# Reshaping a Minibinder for Ribonuclease VapC

The target was the bacterial ribonuclease VapC.

Target sequence: MRFLDTNVILRYLTRDDETKAEACYRLFQQVQQGAEELVTCEAIVTEVVYVLSSQRAPYRLSHEEIRARLVPILTLRGLRLPQKRVYIRALDLYASSPFLDFEDALAVAHMERQGVSEIVSYDRDFDLLADVQRVEP

Starting binder sequence: QKLKKAEEMKKNGSSAKVNLEGFKKLAKSYEESKEGDYIFIEFKLKSGKSILAVKDLNDGKVYMQELKN

All structures and binding changes were computed predictions, not measurements.

## 1. K17L and N19Q

With K17L and N19Q, binding was predicted to be looser than for the starting design, which remained the reference, or best design so far. In a binder loop, K17 and N19 had made backbone hydrogen bonds with target A130 and L128, and N19 also bonded to the D127 backbone. The candidate could not be placed reliably on the target. Glutamine's extra length may have spoiled the fit, but neither swap was tested alone.

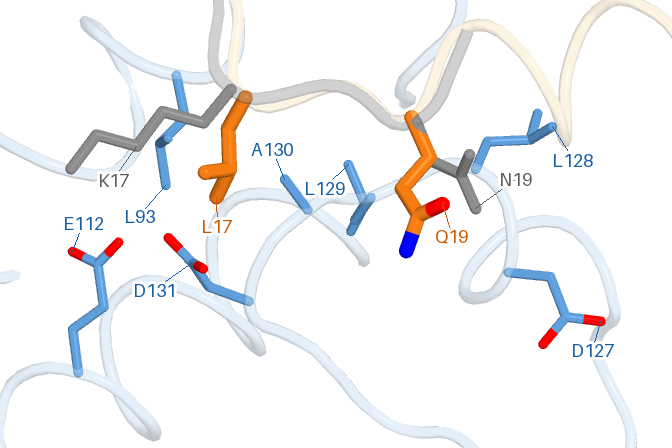
K17L and N19Q near target D127, L128 and A130, with old side chains gray, new ones orange and target residues blue. The close-ups each come from a single predicted structure, whose polar contacts are dashed; the discussion ignores those that don't recur across predictions.

## 2. F23R and L26E

One would expect the F23R and L26E candidate to bind far more weakly than the reference. From the binder's second helix, F23 had rested against target F99 and L128, and L26 against R124 and L128. No dependable binding arrangement emerged, plausibly because burying charges on this largely nonpolar patch was costly. Both swaps were dropped.

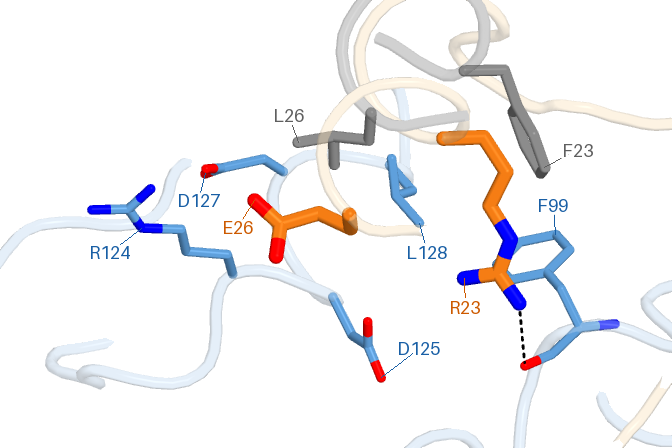
F23R and L26E near target F99, R124 and L128.

## 3. K17P, V18D and M64F

The K17P, V18D and M64F candidate looked like a far worse binder in the model and was discarded. Binder K17 had bonded to the target's A130 backbone, V18 had touched F99, and M64 had covered P98 and F99. Proline lacks a backbone NH, aspartate resists burial and phenylalanine is bulky, so any of them might explain why the binder's placement became uncertain.

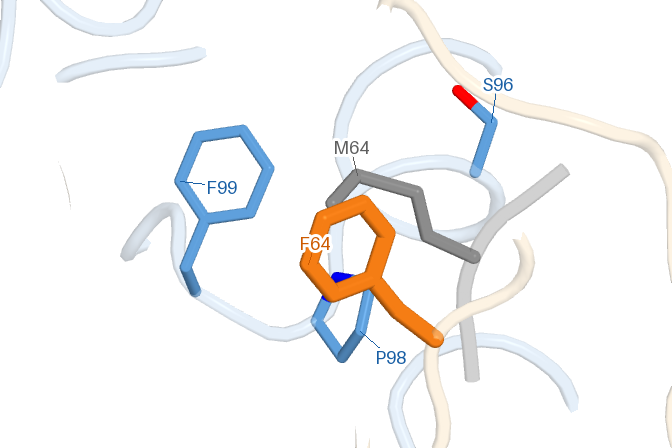
M64F near target S96, P98 and F99.

## 4. F23M and L45R

Together, F23M and L45R were expected to improve binding, and this candidate became the reference. Binder M23 preserved the nonpolar contacts with target F99 and L128. On the second strand, L45 had only grazed target F99, whereas the longer, positive R45 formed a salt bridge with D125. Binder K68 also gained a hydrogen bond to the target's R60 backbone. The salt bridge offered a likely explanation, although methionine may have contributed.

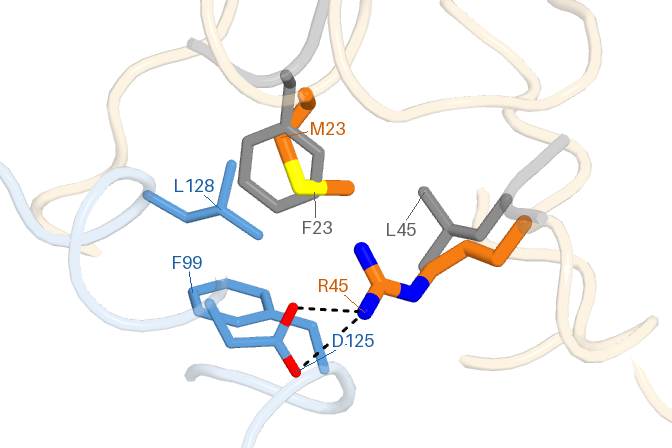
F23M and L45R near target F99, D125 and L128.

## 5. Q65E

Q65E gave predicted binding about on par with the reference and was not kept. This residue on the binder's fourth strand only brushed target P98, whether neutral or charged, and apparently contributed little.

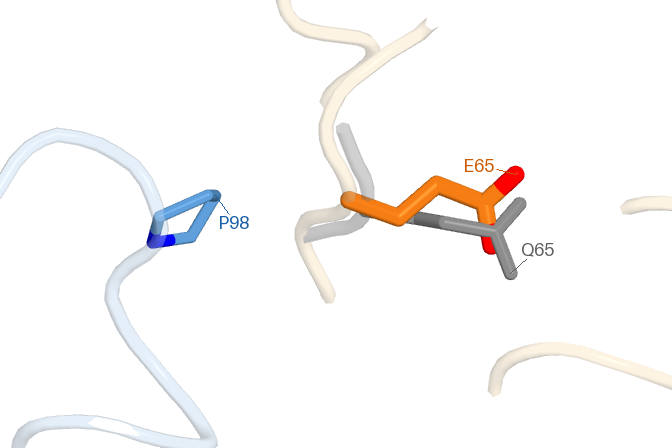
Binder Q65E near target P98.

## 6. S14Q and A16D

With S14Q and A16D, one would expect weaker binding, so the reference stood. Binder position 14 stayed at the fringe of target S96, while D16 traded alanine's packing against S96 for a salt bridge with target R89. Binder S15 gained a bond to the S96 backbone and K17 met target L93, but K17 also approached the similarly charged R89, and K68 lost its bond to target R60. These costs may have outweighed the new contacts.

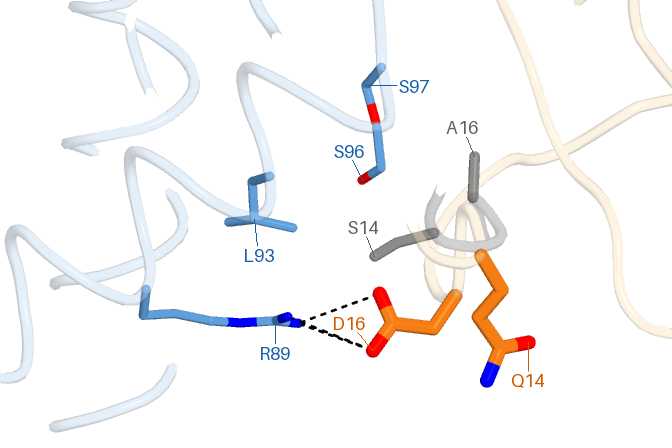
A16D and S14Q near target R89, L93 and S96.

## 7. E66F

The E66F candidate looked like a much poorer binder in the prediction and was rejected. On the binder's fourth strand, E66 had scarcely reached target P98, yet with phenylalanine there the model found no convincing complex. So faint a contact did not explain the loss.

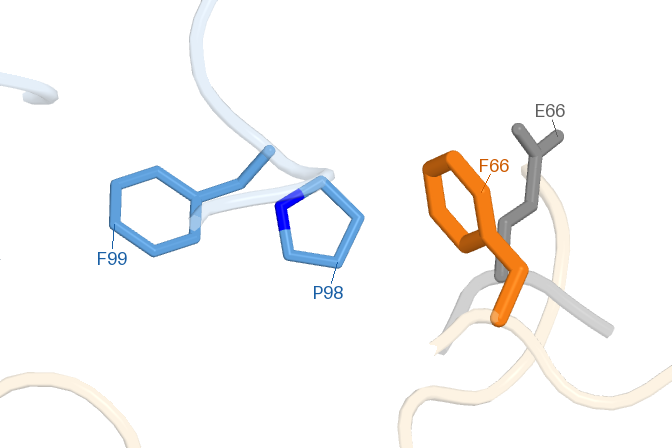
E66F near target P98 and F99.

## 8. A16Q and K49I

A16Q with K49I was expected to weaken binding, and neither was retained. Binder Q16 added hydrogen bonds to target S96 and S97, and R45 settled against F99. However, isoleucine on the third strand could not replace K49's hydrogen bond to the target's P98 backbone, and binder K17 lost a salt bridge with target D131. The lost polar contacts perhaps mattered more than the gains.

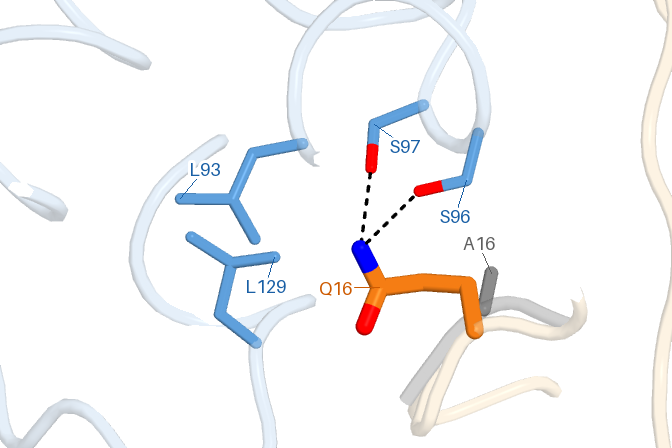
A16Q near target L93, S96 and S97.

## 9. L26Q

L26Q gave a binder predicted to be tighter, making it the new reference. Leucine on the second helix had leaned against target R124 and L128. Glutamine maintained the L128 contact and added a hydrogen bond to the R124 backbone. It probably suited this spot because its methylene groups could pack while its neutral amide satisfied a polar partner.

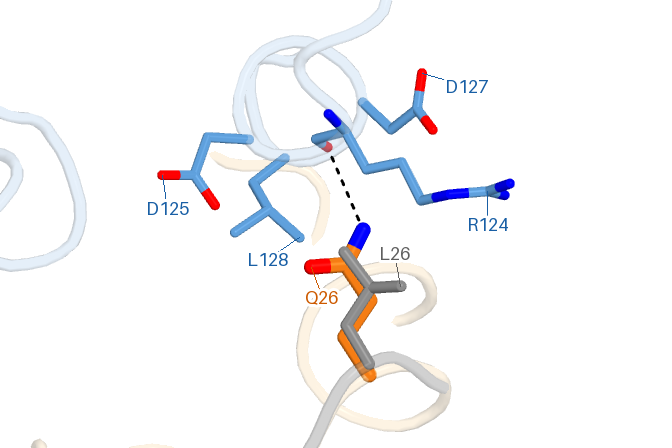
L26Q near target R124, D127 and L128.

## 10. N19W

One would expect N19W to bind far more weakly than the reference, and asparagine was kept. Tryptophan preserved the backbone bond with target L128 but lost both the packing against it and the bond to the D127 backbone. Binder K49 also lost its bond to target P98, suggesting that the large ring disturbed the fit beyond its own loop.

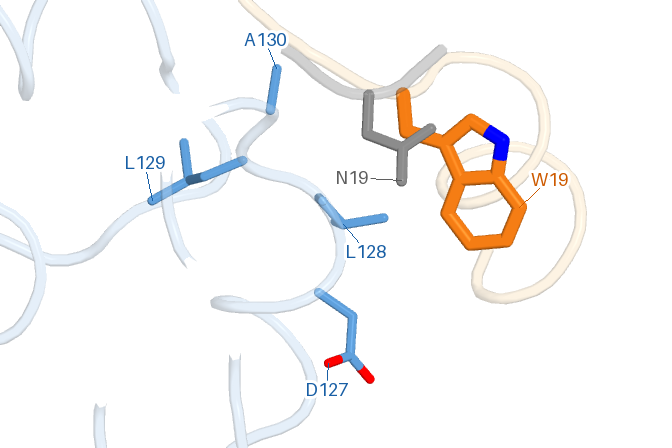
N19W near target D127, L128 and A130.

## 11. Q65E and K68R

The Q65E and K68R candidate looked neither better nor worse in predicted binding and was set aside. Binder position 65 still only skimmed target P98. Binder K68, in a loop, had no stable contact in this reference, whereas R68 bonded to the target's R60 backbone and formed a salt bridge with the target's own E65. Exposed polar contacts compete with water, which may explain the lack of benefit.

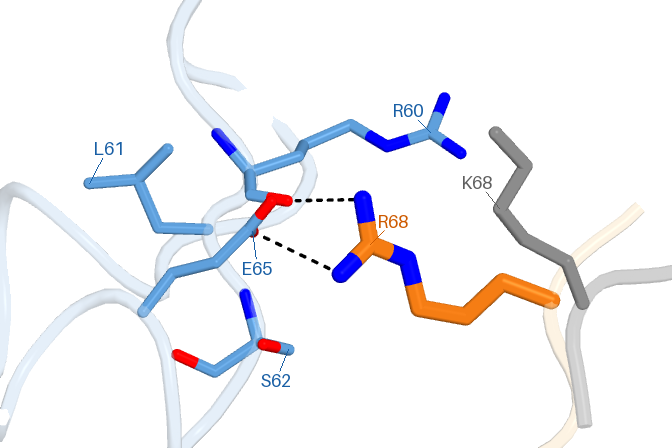
K68R near target R60, S62 and E65.

## 12. A16H

A16H was expected to weaken binding greatly and was dropped. Alanine had sat against target S96, while histidine lay against L93 and L129 instead. Accommodating the ring may have strained the binder loop. A preference for a small residue would also fit the earlier aspartate and glutamine candidates, though each carried another swap.

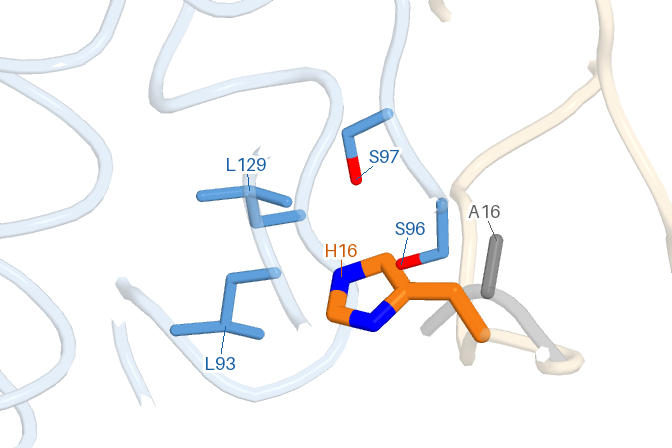
A16H near target L93, S96 and L129.

## 13. G22Q and S50T

With G22Q and S50T, modelled binding was tighter, and both entered the reference. Glycine on the binder's second helix had hardly reached target L128, but Q22 lay against D127 and L128. Binder position 50 made no lasting target contact before or after, while N19 lost its D127 bond and L128 packing. Glutamine may have filled a gap and steadied the helix, though its effect was not separated from that of threonine, which suits strands.

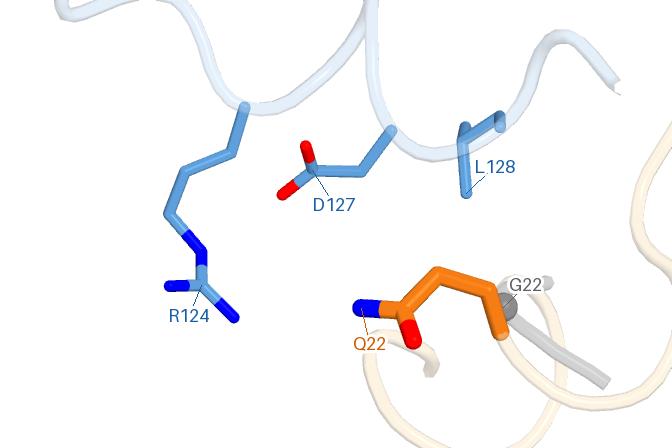
G22Q near target R124, D127 and L128.

## 14. S14V, K17F and R45A

One would expect S14V, K17F and R45A together to bind much more weakly, so none was adopted. Binder V14 gained packing against target S96, and F17 retained the backbone bond with A130. Alanine at 45, however, was too short to preserve arginine's contact with target F99 or its salt bridge with D125. That loss was the likeliest cause, although the swaps were not separated.

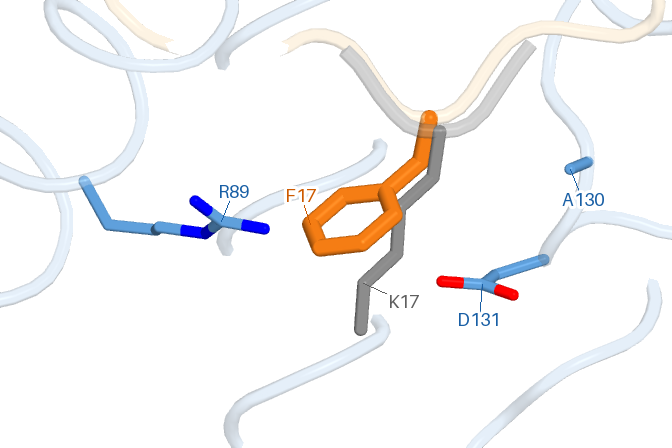
K17F near target R89, A130 and D131.

## 15. G13E and K17R

The G13E and K17R candidate looked about equal in computed binding, leaving the reference unchanged. Binder E13 just reached target A95, where glycine had made no regular contact. R17 kept the backbone bond with target A130 and added packing and a salt bridge with D131. The cost of stripping water from the charges perhaps offset their attraction.

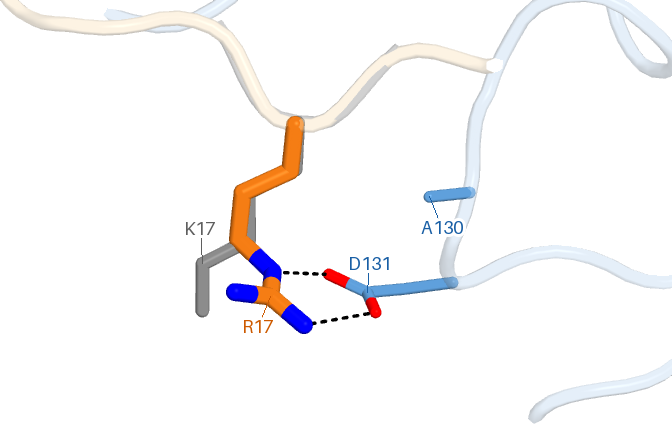
K17R near target A130 and D131.

## 16. N12S and Q26E

N12S with Q26E was expected to weaken binding, and both were discarded. On the binder's first helix, N12 had lightly touched target E64 and R67, and serine grazed only E64. At 26, glutamate lost the bond to the target's R124 backbone and the L128 packing, and sat near negative D127. Replacing a hydrogen bond donor with a repelling charge probably did the damage.

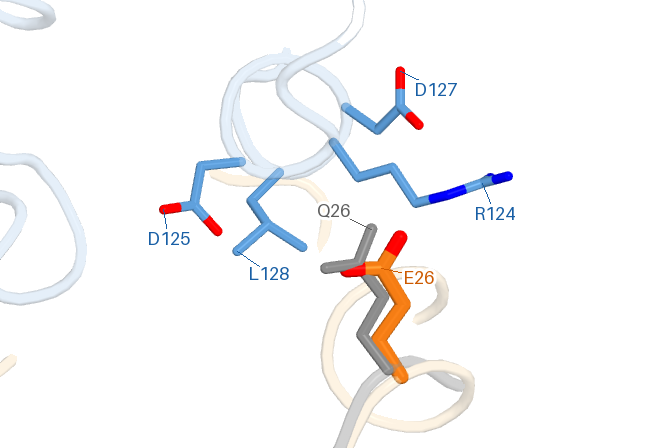
Q26E near target R124, D127 and L128.

## 17. N12F and Q22E

N12F and Q22E left predicted binding roughly level with the reference and were not carried forward. Binder F12 remained peripheral, brushing target E64. E22 brought a negative charge near target D127 but, unlike E26, preserved its packing, here against D127 and L128. Binder N19 also regained its L128 packing, which may have balanced the repulsion.

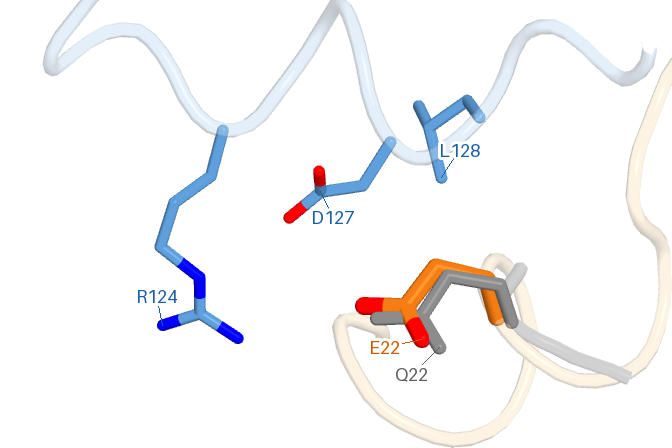
Q22E near target R124, D127 and L128.

## 18. M64L, Q65E and K68R

The M64L, Q65E and K68R candidate looked like a better binder in the model and became the reference. On the fourth strand, L64 covered target P98 and F99 as methionine had, and binder E65 remained marginal. R68 kept the bond to the target's R60 backbone that K68 made in this reference, adding contact with S62 and a salt bridge with target E65, despite approaching R60's positive charge. Since Q65E and K68R had been neutral in candidate 11, the less flexible leucine may have helped, but that comparison involved an earlier reference.

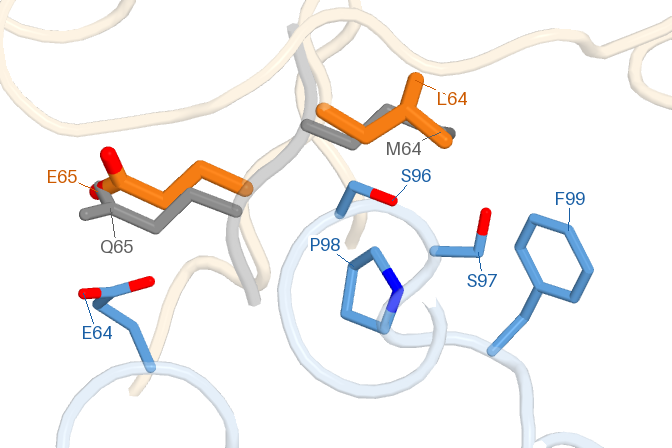
Binder M64L and Q65E near target S97, P98 and F99.

## The resulting design

Candidate 18 was the best overall, with a confidently modelled interface and far better predicted binding than the start. It carried G22Q, F23M, L26Q, L45R, S50T, M64L, Q65E and K68R.

Final binder sequence: QKLKKAEEMKKNGSSAKVNLEQMKKQAKSYEESKEGDYIFIEFKRKSGKTILAVKDLNDGKVYLEELRN

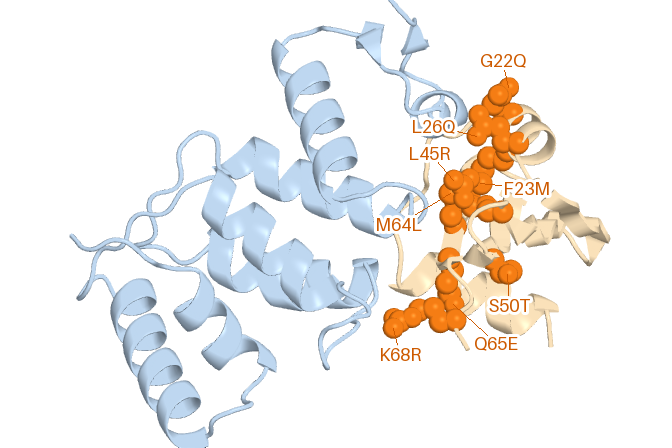
The final complex, with the target pale blue, the binder pale orange and side chains that differ from the start as orange spheres.

## What this target wants

The predictions favored nonpolar cover for target P98, F99 and L128, supplied by binder V18, M23, I51 and L64. Beside that patch, they favored side chains combining reach with polar ends: glutamine at 22 against target D127 and L128, glutamine at 26 bonding to the R124 backbone, arginine at 45 pairing with D125, and lysine at 49 bonding to the P98 backbone. The binder loop fared best with small alanine at 16 and compact asparagine at 19, while positions 17 and 19 made backbone bonds with target A130 and L128.

The predictions disfavored large rings at binder positions 16, 19 and 66. Candidates that put charges at 18 or 23, put glutamate at 26, or removed R45 or K49 also fared worse, though always alongside other swaps. Extra salt bridges from the binder's loops did not reliably improve predicted binding. The favored designs added polar contacts while keeping the nonpolar patch covered.